# Nanobody design against human testicular acid phosphatase (ACP4)

Target sequence: LPEGPLVFVALVFRHGDRAPLASYPMDPHKEVASTLWPRGLGQLTTEGVRQQLELGRFLRSRYEAFLSPEYRREEVYIRSTDFDRTLESAQANLAGLFPEAAPGSPEARWRPIPVHTVPVAEDKLLRFPMRSCPRYHELLREATEAAEYQEALEGWTGFLSRLENFTGLSLVGEPLRRAWKVLDTLMCQQAHGLPLPAWASPDVLRTLAQISALDIGAHVGPPRAAEKAQLTGGILLNAILANFSRVQRLGLPLKMVMYSAHDSTLLALQGALGLYDGHTPPYAACLGFEFRKHLGNPAKDGGNVTVSLFYRNDSAHLPLPLSLPGCPAPCPLGRFYQLTAPARPPAHGVSCHGPYEAAIPPAPVVP

Starting nanobody, numbered sequentially rather than by an antibody scheme: ELQLVESGGGLVQAGGSLTVSCAASGRTFSDYEMGWSRQAPGKERELVAGIYSGGSTYYADTVKGRFTISRDNAKNTLYLQMNSLKPEDTAMYYCAAGYEGDYSLEYDYWGQGTQVTVSG

Predicted complex (target, then binder):
């Protein structure tokens, strides 16, 4: 289909590079963590700021013809989770996207840009999965009890035992999730020039990456991938579609919505779209939804709009164009709704207690 | 290296109240998401309540309206006030802490537990 002009963009991106979220007990760098990570564990680093500024500059260039270089509050809405690293990432991104509004510009042109957030406990839009959702825990348990997951766990028994010995970290409960935490620490340290322990060989790192992929697959994939998505990434997907529907129906000037969030947010969204590729989104990875007027085809019931997806996961290369399974880009909006419907919450809501438990109807989903 | 020690458990009659506490030692108590979980004999451990570093709270539906989680960052202490106790609340209660971040379902540090028994 011939591409027409952009009419709306939704962007979801992971925060930039950060200090490790945790140390493991036998981490050789643990005792000097305050020196190595002066802003604290989990905090955005100087490199994370640079990555987000670079992402913002990429977005400035990509949307040069669509979005004024002048920030206009009616045209752009920015939402973040309530974490320093995601709030700071949004600010750094916006400094690249609207460079004349950035700190350090001449006073007449500098302009603070609001980044909206909500308390973490209330953030059903961007924070997934939540410890407070028993139905999601049931779905995850089903996945971790499945034969494929158990067979892989059994195959890694020796590796996981050695990992406990090297790290001092108990892997009881969620062994693969806890192994990922070790990988996260090692990768953060390596990215900042710290020597890895001798036991953290390339083979160990490769095995940890395989473990991470299986664990992520259990979280966002089969079994019951669509129901998992209804509780997680489908909520955000529904909000993206609803925002465009409002803009179109009411003729609003809003052109762009930006979501500063986490790898888990992107993974859940990829799961809802059927586009998880087996890899963790890197720092500052960006998944974009581009809504365009369709040229050359008469429209039915909103069919004159198409949705195209891109995934920027490597700043050294052009963004990857993505297509929903069953809808080559550019996907007609009606078909996009149809294909994503099973992964999106139904209109009558989804309950963390499951639809069969309720003597009272499940609460409506609030985008 | 956060260490968590629960206290305050005991026997209480149905309809009664009890407060359990969790003393934390180590740096950065104020940086953790904290929570209470419980495990009844022969059952899986279940989440009871949680509280984020910023003070926002969440509760399991089975205890909502009856239990209150709170934290005192100056004393490095987590509390669970349990009111209108039922025999079904009988369990070992565990204090837990997790880093706020991309982790979501399991806590990183756990205490040894304190037994709460509700008779009646």

All structures and binding outcomes here are predictions, with no experimental measurements behind them.

## Step 1: S104F/Y107W

In the binder's CDR3 loop, S104 makes a backbone hydrogen bond with target R131. Binder Y107 rests against that arginine and makes a backbone hydrogen bond with target R178.

Predicted binding is improved, and both edits carry forward. The pose shifts, placing F104 among target F128, M130, I216, H219, V220, S264 and L267, while W107 keeps only the R131 contact. Filling this largely hydrophobic pocket probably helps, though neither edit is tested alone.

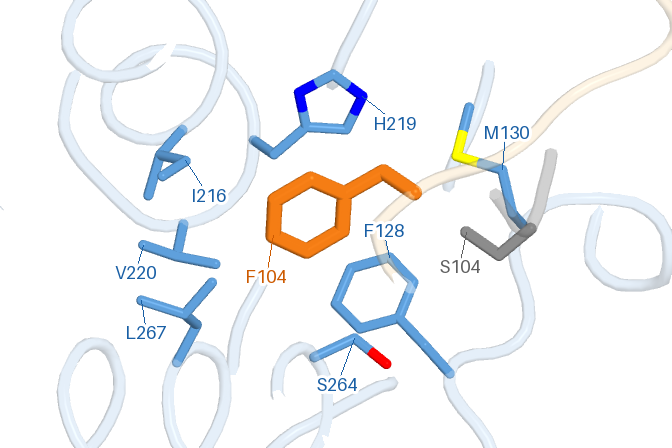
S104F beside target F128, I216, H219 and L267, with the old binder laid onto the new pose (old side chain gray, new orange, target residues blue). Dashes in these pictures mark polar contacts in a single prediction; some don't hold up in repeat predictions, and the text doesn't count them.

## Step 2: Y52V/G98I/Y103K/F104H

Binder Y52 lies against target V120 and A121, G98 grazes target R131, and F104 fills the pocket. Binder Y103 contacts target R177, W180 and I216, and hydrogen-bonds to D215, with backbone bonds to D263 and S264.

Predicted binding is much weaker, and the edits are dropped. No reliable pose emerges. Replacing three aromatic contacts with smaller or more polar groups is a plausible cause, but no single edit can be blamed.

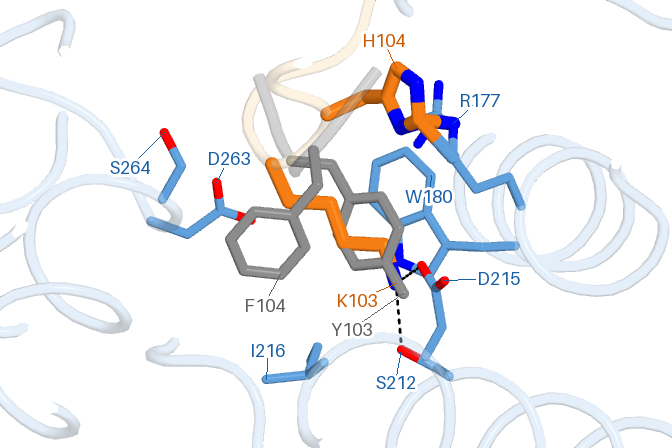
Y103K/F104H with target R177, W180, D215 and I216.

## Step 3: Y99D/D102Q/Y103L/E106D/W107Q

Binder D102 forms salt bridges with target R18 and R85 and hydrogen bonds with H15 and H262, while its neighbor Y103 sits as before. Binder Y99 touches target A22 and K181, and binder E106 touches target M130, H137 and R177. Both, like W107, also contact target R131.

The modelled interaction gets far weaker, so the running best stands. Again the binder cannot be placed with confidence. Losing D102's charge along with three aromatic rings may strip CDR3 of too many anchors.

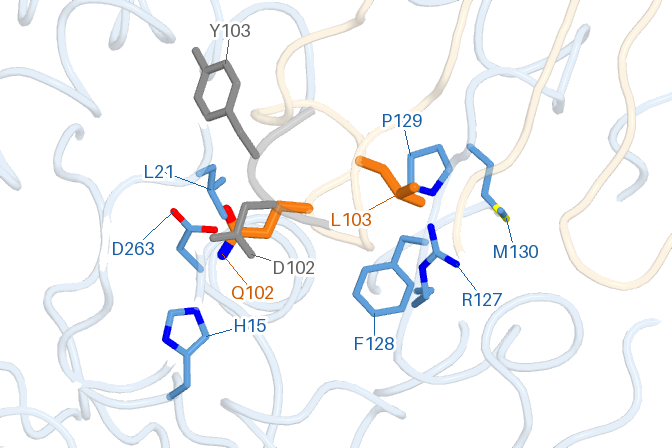
D102Q/Y103L with target H15, L21, F128 and D263.

## Step 4: R27S/D31Y/G50E/L105D/Y109H

Binder L105 leans on target W180 and makes a backbone hydrogen bond with target R131. The other four residues have no consistent target contact.

Predicted binding is stronger, and all five edits join the running best. D105 keeps the backbone bond and forms salt bridges with target R127 and R131, while E50 in CDR2 also pairs with R131. Binder S27, Y31 and H109 find no steady partner. Matching these arginines with carboxylates is the likeliest benefit, although the edits are not separated.

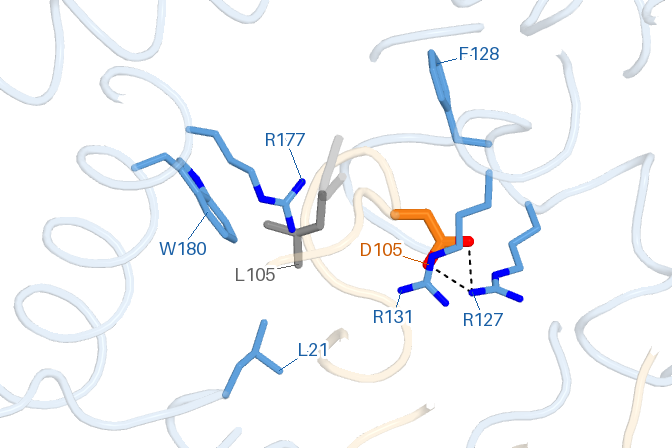
L105D with target R127, R131, R177 and W180.

## Step 5: E100V/F104I

Binder E100 touches target F83 and makes a backbone hydrogen bond with target R85. Binder F104 occupies the hydrophobic pocket.

Predicted binding is essentially unchanged, and neither edit is kept. V100 preserves both contacts, suggesting that charge matters little there. I104 retains only target H219 from the pocket and adds a backbone bond to target R177. A smaller hydrophobic residue seems tolerable, at least in this pairing.

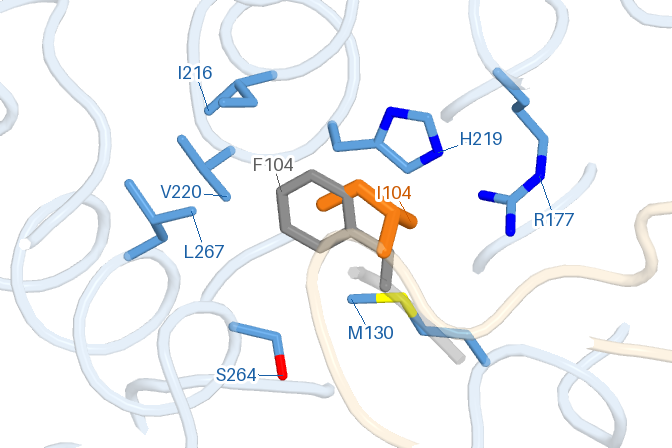
F104I with target R177, I216, H219 and L267.

## Step 6: S27D/G98T

S27 in CDR1 has no steady partner, and G98 in CDR3 only brushes target R131.

The modelled interaction stays about level, leaving the running best in place. D27 forms a salt bridge with target K30, while T98 lightly touches target R131, R177 and K181. Binder Y52 loses hydrogen bonds to target A121 and R127, which may offset the gain.

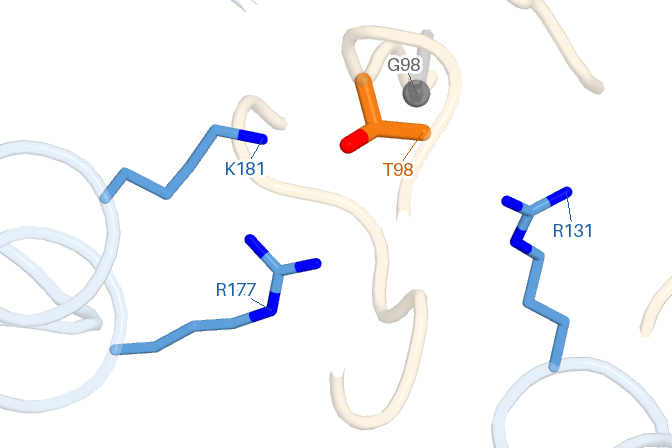
G98T with target R131, R177 and K181.

## Step 7: Y58W/D102E

Y58 in CDR2 rests on target A121. In the running best's model, binder D102 only skims target L21, R85, R177 and W180.

Predicted binding hardly moves, and the edits are set aside. W58 keeps the same contact. E102 forms salt bridges with target R14, R18 and R85 and hydrogen bonds with H15 and H262. Repulsion from nearby target D263, and loss of the salt bridge between binder D105 and target R131, may cancel the benefit.

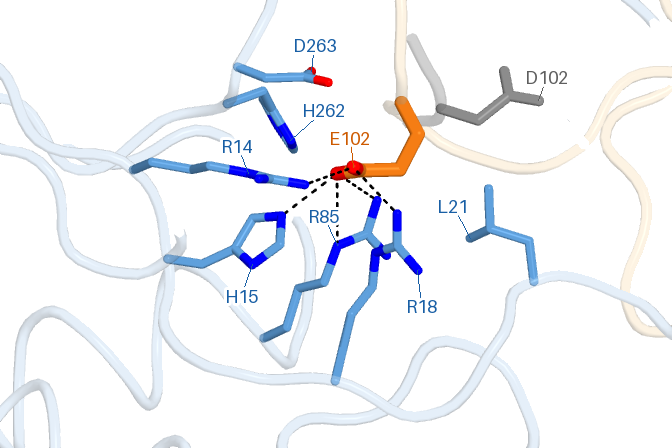
D102E with target R14, H15, R18, R85, H262 and D263.

## Step 8: S27D/S53R/G98T

Binder S27 and S53, the latter in CDR2, lack stable contacts, while G98 sits just within reach of target R131.

There is no appreciable change in predicted binding, so nothing carries forward. D27 finds no partner this time, R53 grazes target L41, and T98 repeats its light contacts. The new side chains appear to engage too little to matter.

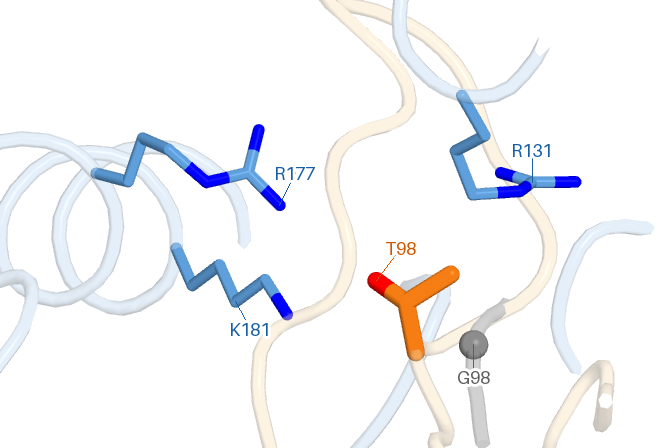
G98T near target R131, R177 and K181.

## Step 9: G98T/W107F

Both CDR3 residues meet target R131, G98 marginally and W107 by lying against it.

Predicted binding is slightly improved, making this the running best. T98 now hydrogen-bonds to target R177, and F107 preserves the R131 contact. Binder F104 also gains a backbone bond to R177. Since G98T brings no gain in earlier combinations, the smaller ring may help the loop settle, but W107F is not tested alone.

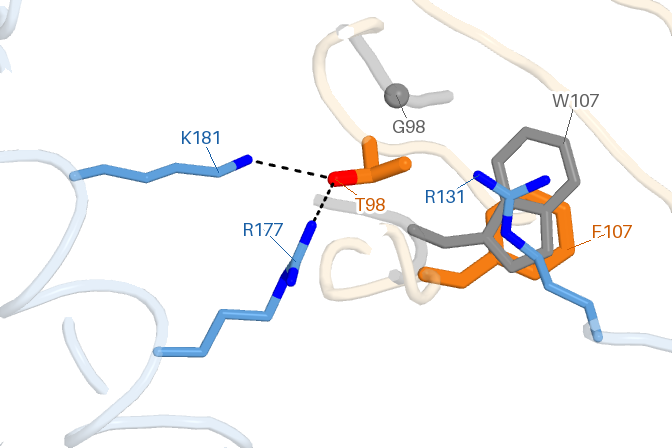
G98T/W107F with target R131, R177 and K181.

## Step 10: S27D

Binder S27 still makes no lasting contact with the target.

Predicted binding is about the same, and serine stays. D27 is equally unengaged, which suggests that its salt bridge to target K30 in step 6 is not dependable.

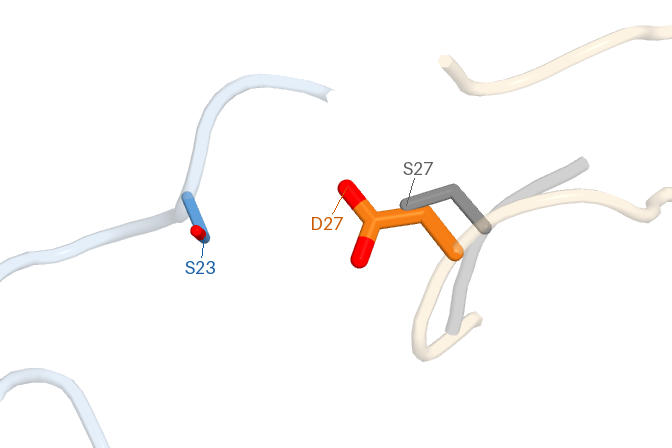
S27D with target S23.

## Step 11: Y58W/D102E/D105E

Binder Y58 now touches target S132. Binder D102 pairs with target R14, R18 and R85, and binder D105 with target R127, R131 and R177.

The modelled interaction is neither clearly stronger nor weaker, and the running best holds. W58 retains its contact and E102 its salt bridges, whereas E105 pairs only with target R131. Negative charge seems to matter more than side-chain length at these two acidic positions.

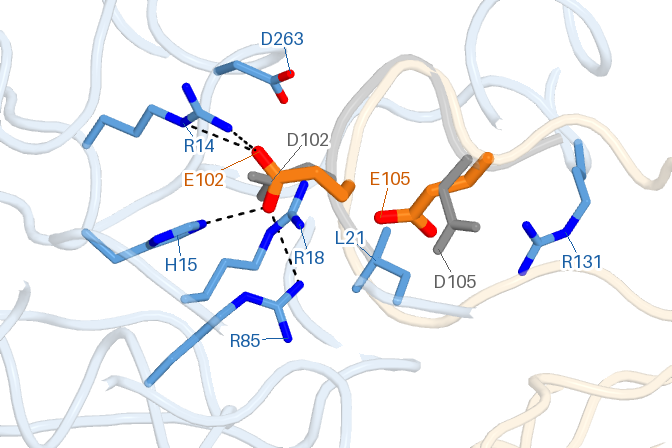
D102E/D105E with target R14, R18, R85 and R131.

## Step 12: S27D/S56K/T98G

S56 in CDR2 hydrogen-bonds to the backbone of target A121, and binder T98 to target R177. Binder S27 remains unpaired.

Predicted binding holds roughly steady, and the edits are not adopted. Neither D27 nor K56 has a consistent partner, and G98 merely brushes target R131. Both hydrogen bonds disappear at little cost, so neither looks essential.

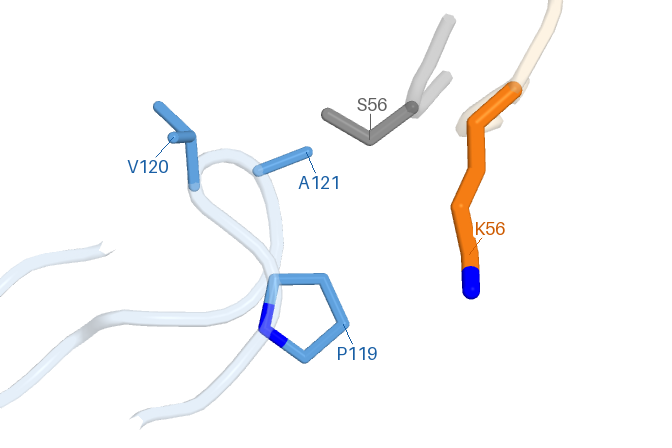
S56K with target P119, V120 and A121.

## Step 13: T98E

Binder T98 makes a hydrogen bond with target R177.

The edit leaves predicted binding effectively unchanged, and threonine remains. E98 forms salt bridges with target R131 and R177, but binder D102 loses its bridge to target R85, and binder D105 its backbone bond to R131. Another acid here may simply trade one set of contacts for another.

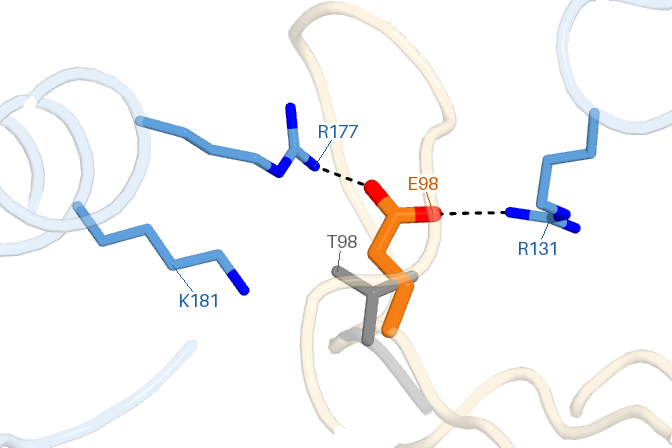
T98E with target R131, R177 and K181.

## Step 14: F104D/D105N

Binder F104 nestles among target P129, I216, H219, V220, S264 and L267. Binder D105 forms salt bridges with target R127, R131 and R177.

Predicted binding is reduced, and both edits are discarded. D104 gives up the pocket contacts and pairs with target R177, close to the like charge of target D215. N105 still touches target R127 and R131 but cannot form salt bridges. Lost hydrophobic burial and lost charge pairing could each contribute.

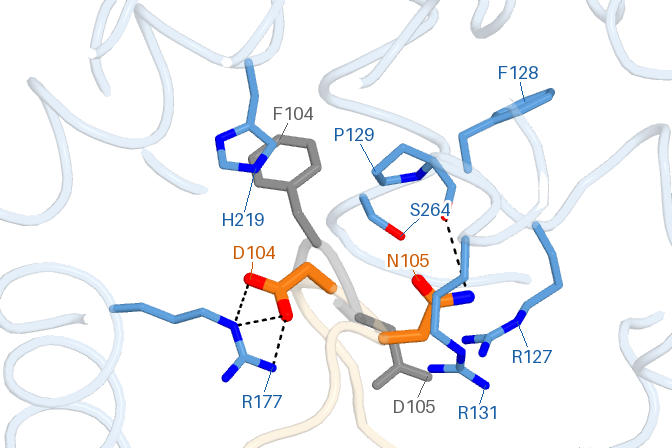
F104D/D105N with target R127, R131, R177 and H219.

## The best design and what ACP4 favors

The step 9 design is the overall best: ELQLVESGGGLVQAGGSLTVSCAASGSTFSYYEMGWSRQAPGKERELVAEIYSGGSTYYADTVKGRFTISRDNAKNTLYLQMNSLKPEDTAMYYCAATYEGDYFDEFDHWGQGTQVTVSG

It carries R27S/D31Y/G50E/G98T/S104F/L105D/Y107F/Y109H. Its predicted binding is far stronger than that of the starting nanobody, with moderate confidence in the modelled interface.

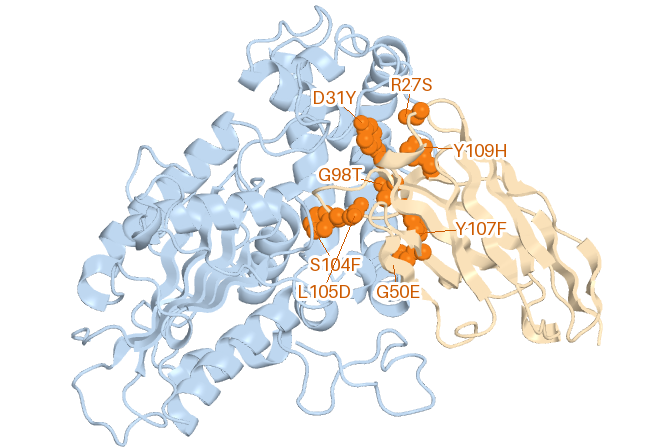
The whole final complex, with the target pale blue, the binder pale orange and side chains that differ from the start as orange spheres.

The predictions favor an interface carried by binder positions 102 to 105. Position 102 suits an acid, D or E, facing target R14, R18 and R85. Tyrosine at 103 combines contact with target W180 and I216 with a hydrogen bond to D215. Position 104 suits a hydrophobic side chain near target I216, H219 and L267, with phenylalanine filling the pocket more fully than isoleucine. An acid at 105, supported by binder E33 and E50, complements target R127 and R131.

Around this core, the favored models keep aromatic residues at binder positions 52, 99 and 107, while the edits at 53, 56, 58 and 100 make little difference. The predictions argue against putting a polar or charged residue at 104, neutralizing 102 or 105, or removing several aromatic contacts together, though each warning rests on combined edits. Extra salt bridges do not by themselves ensure stronger predicted binding.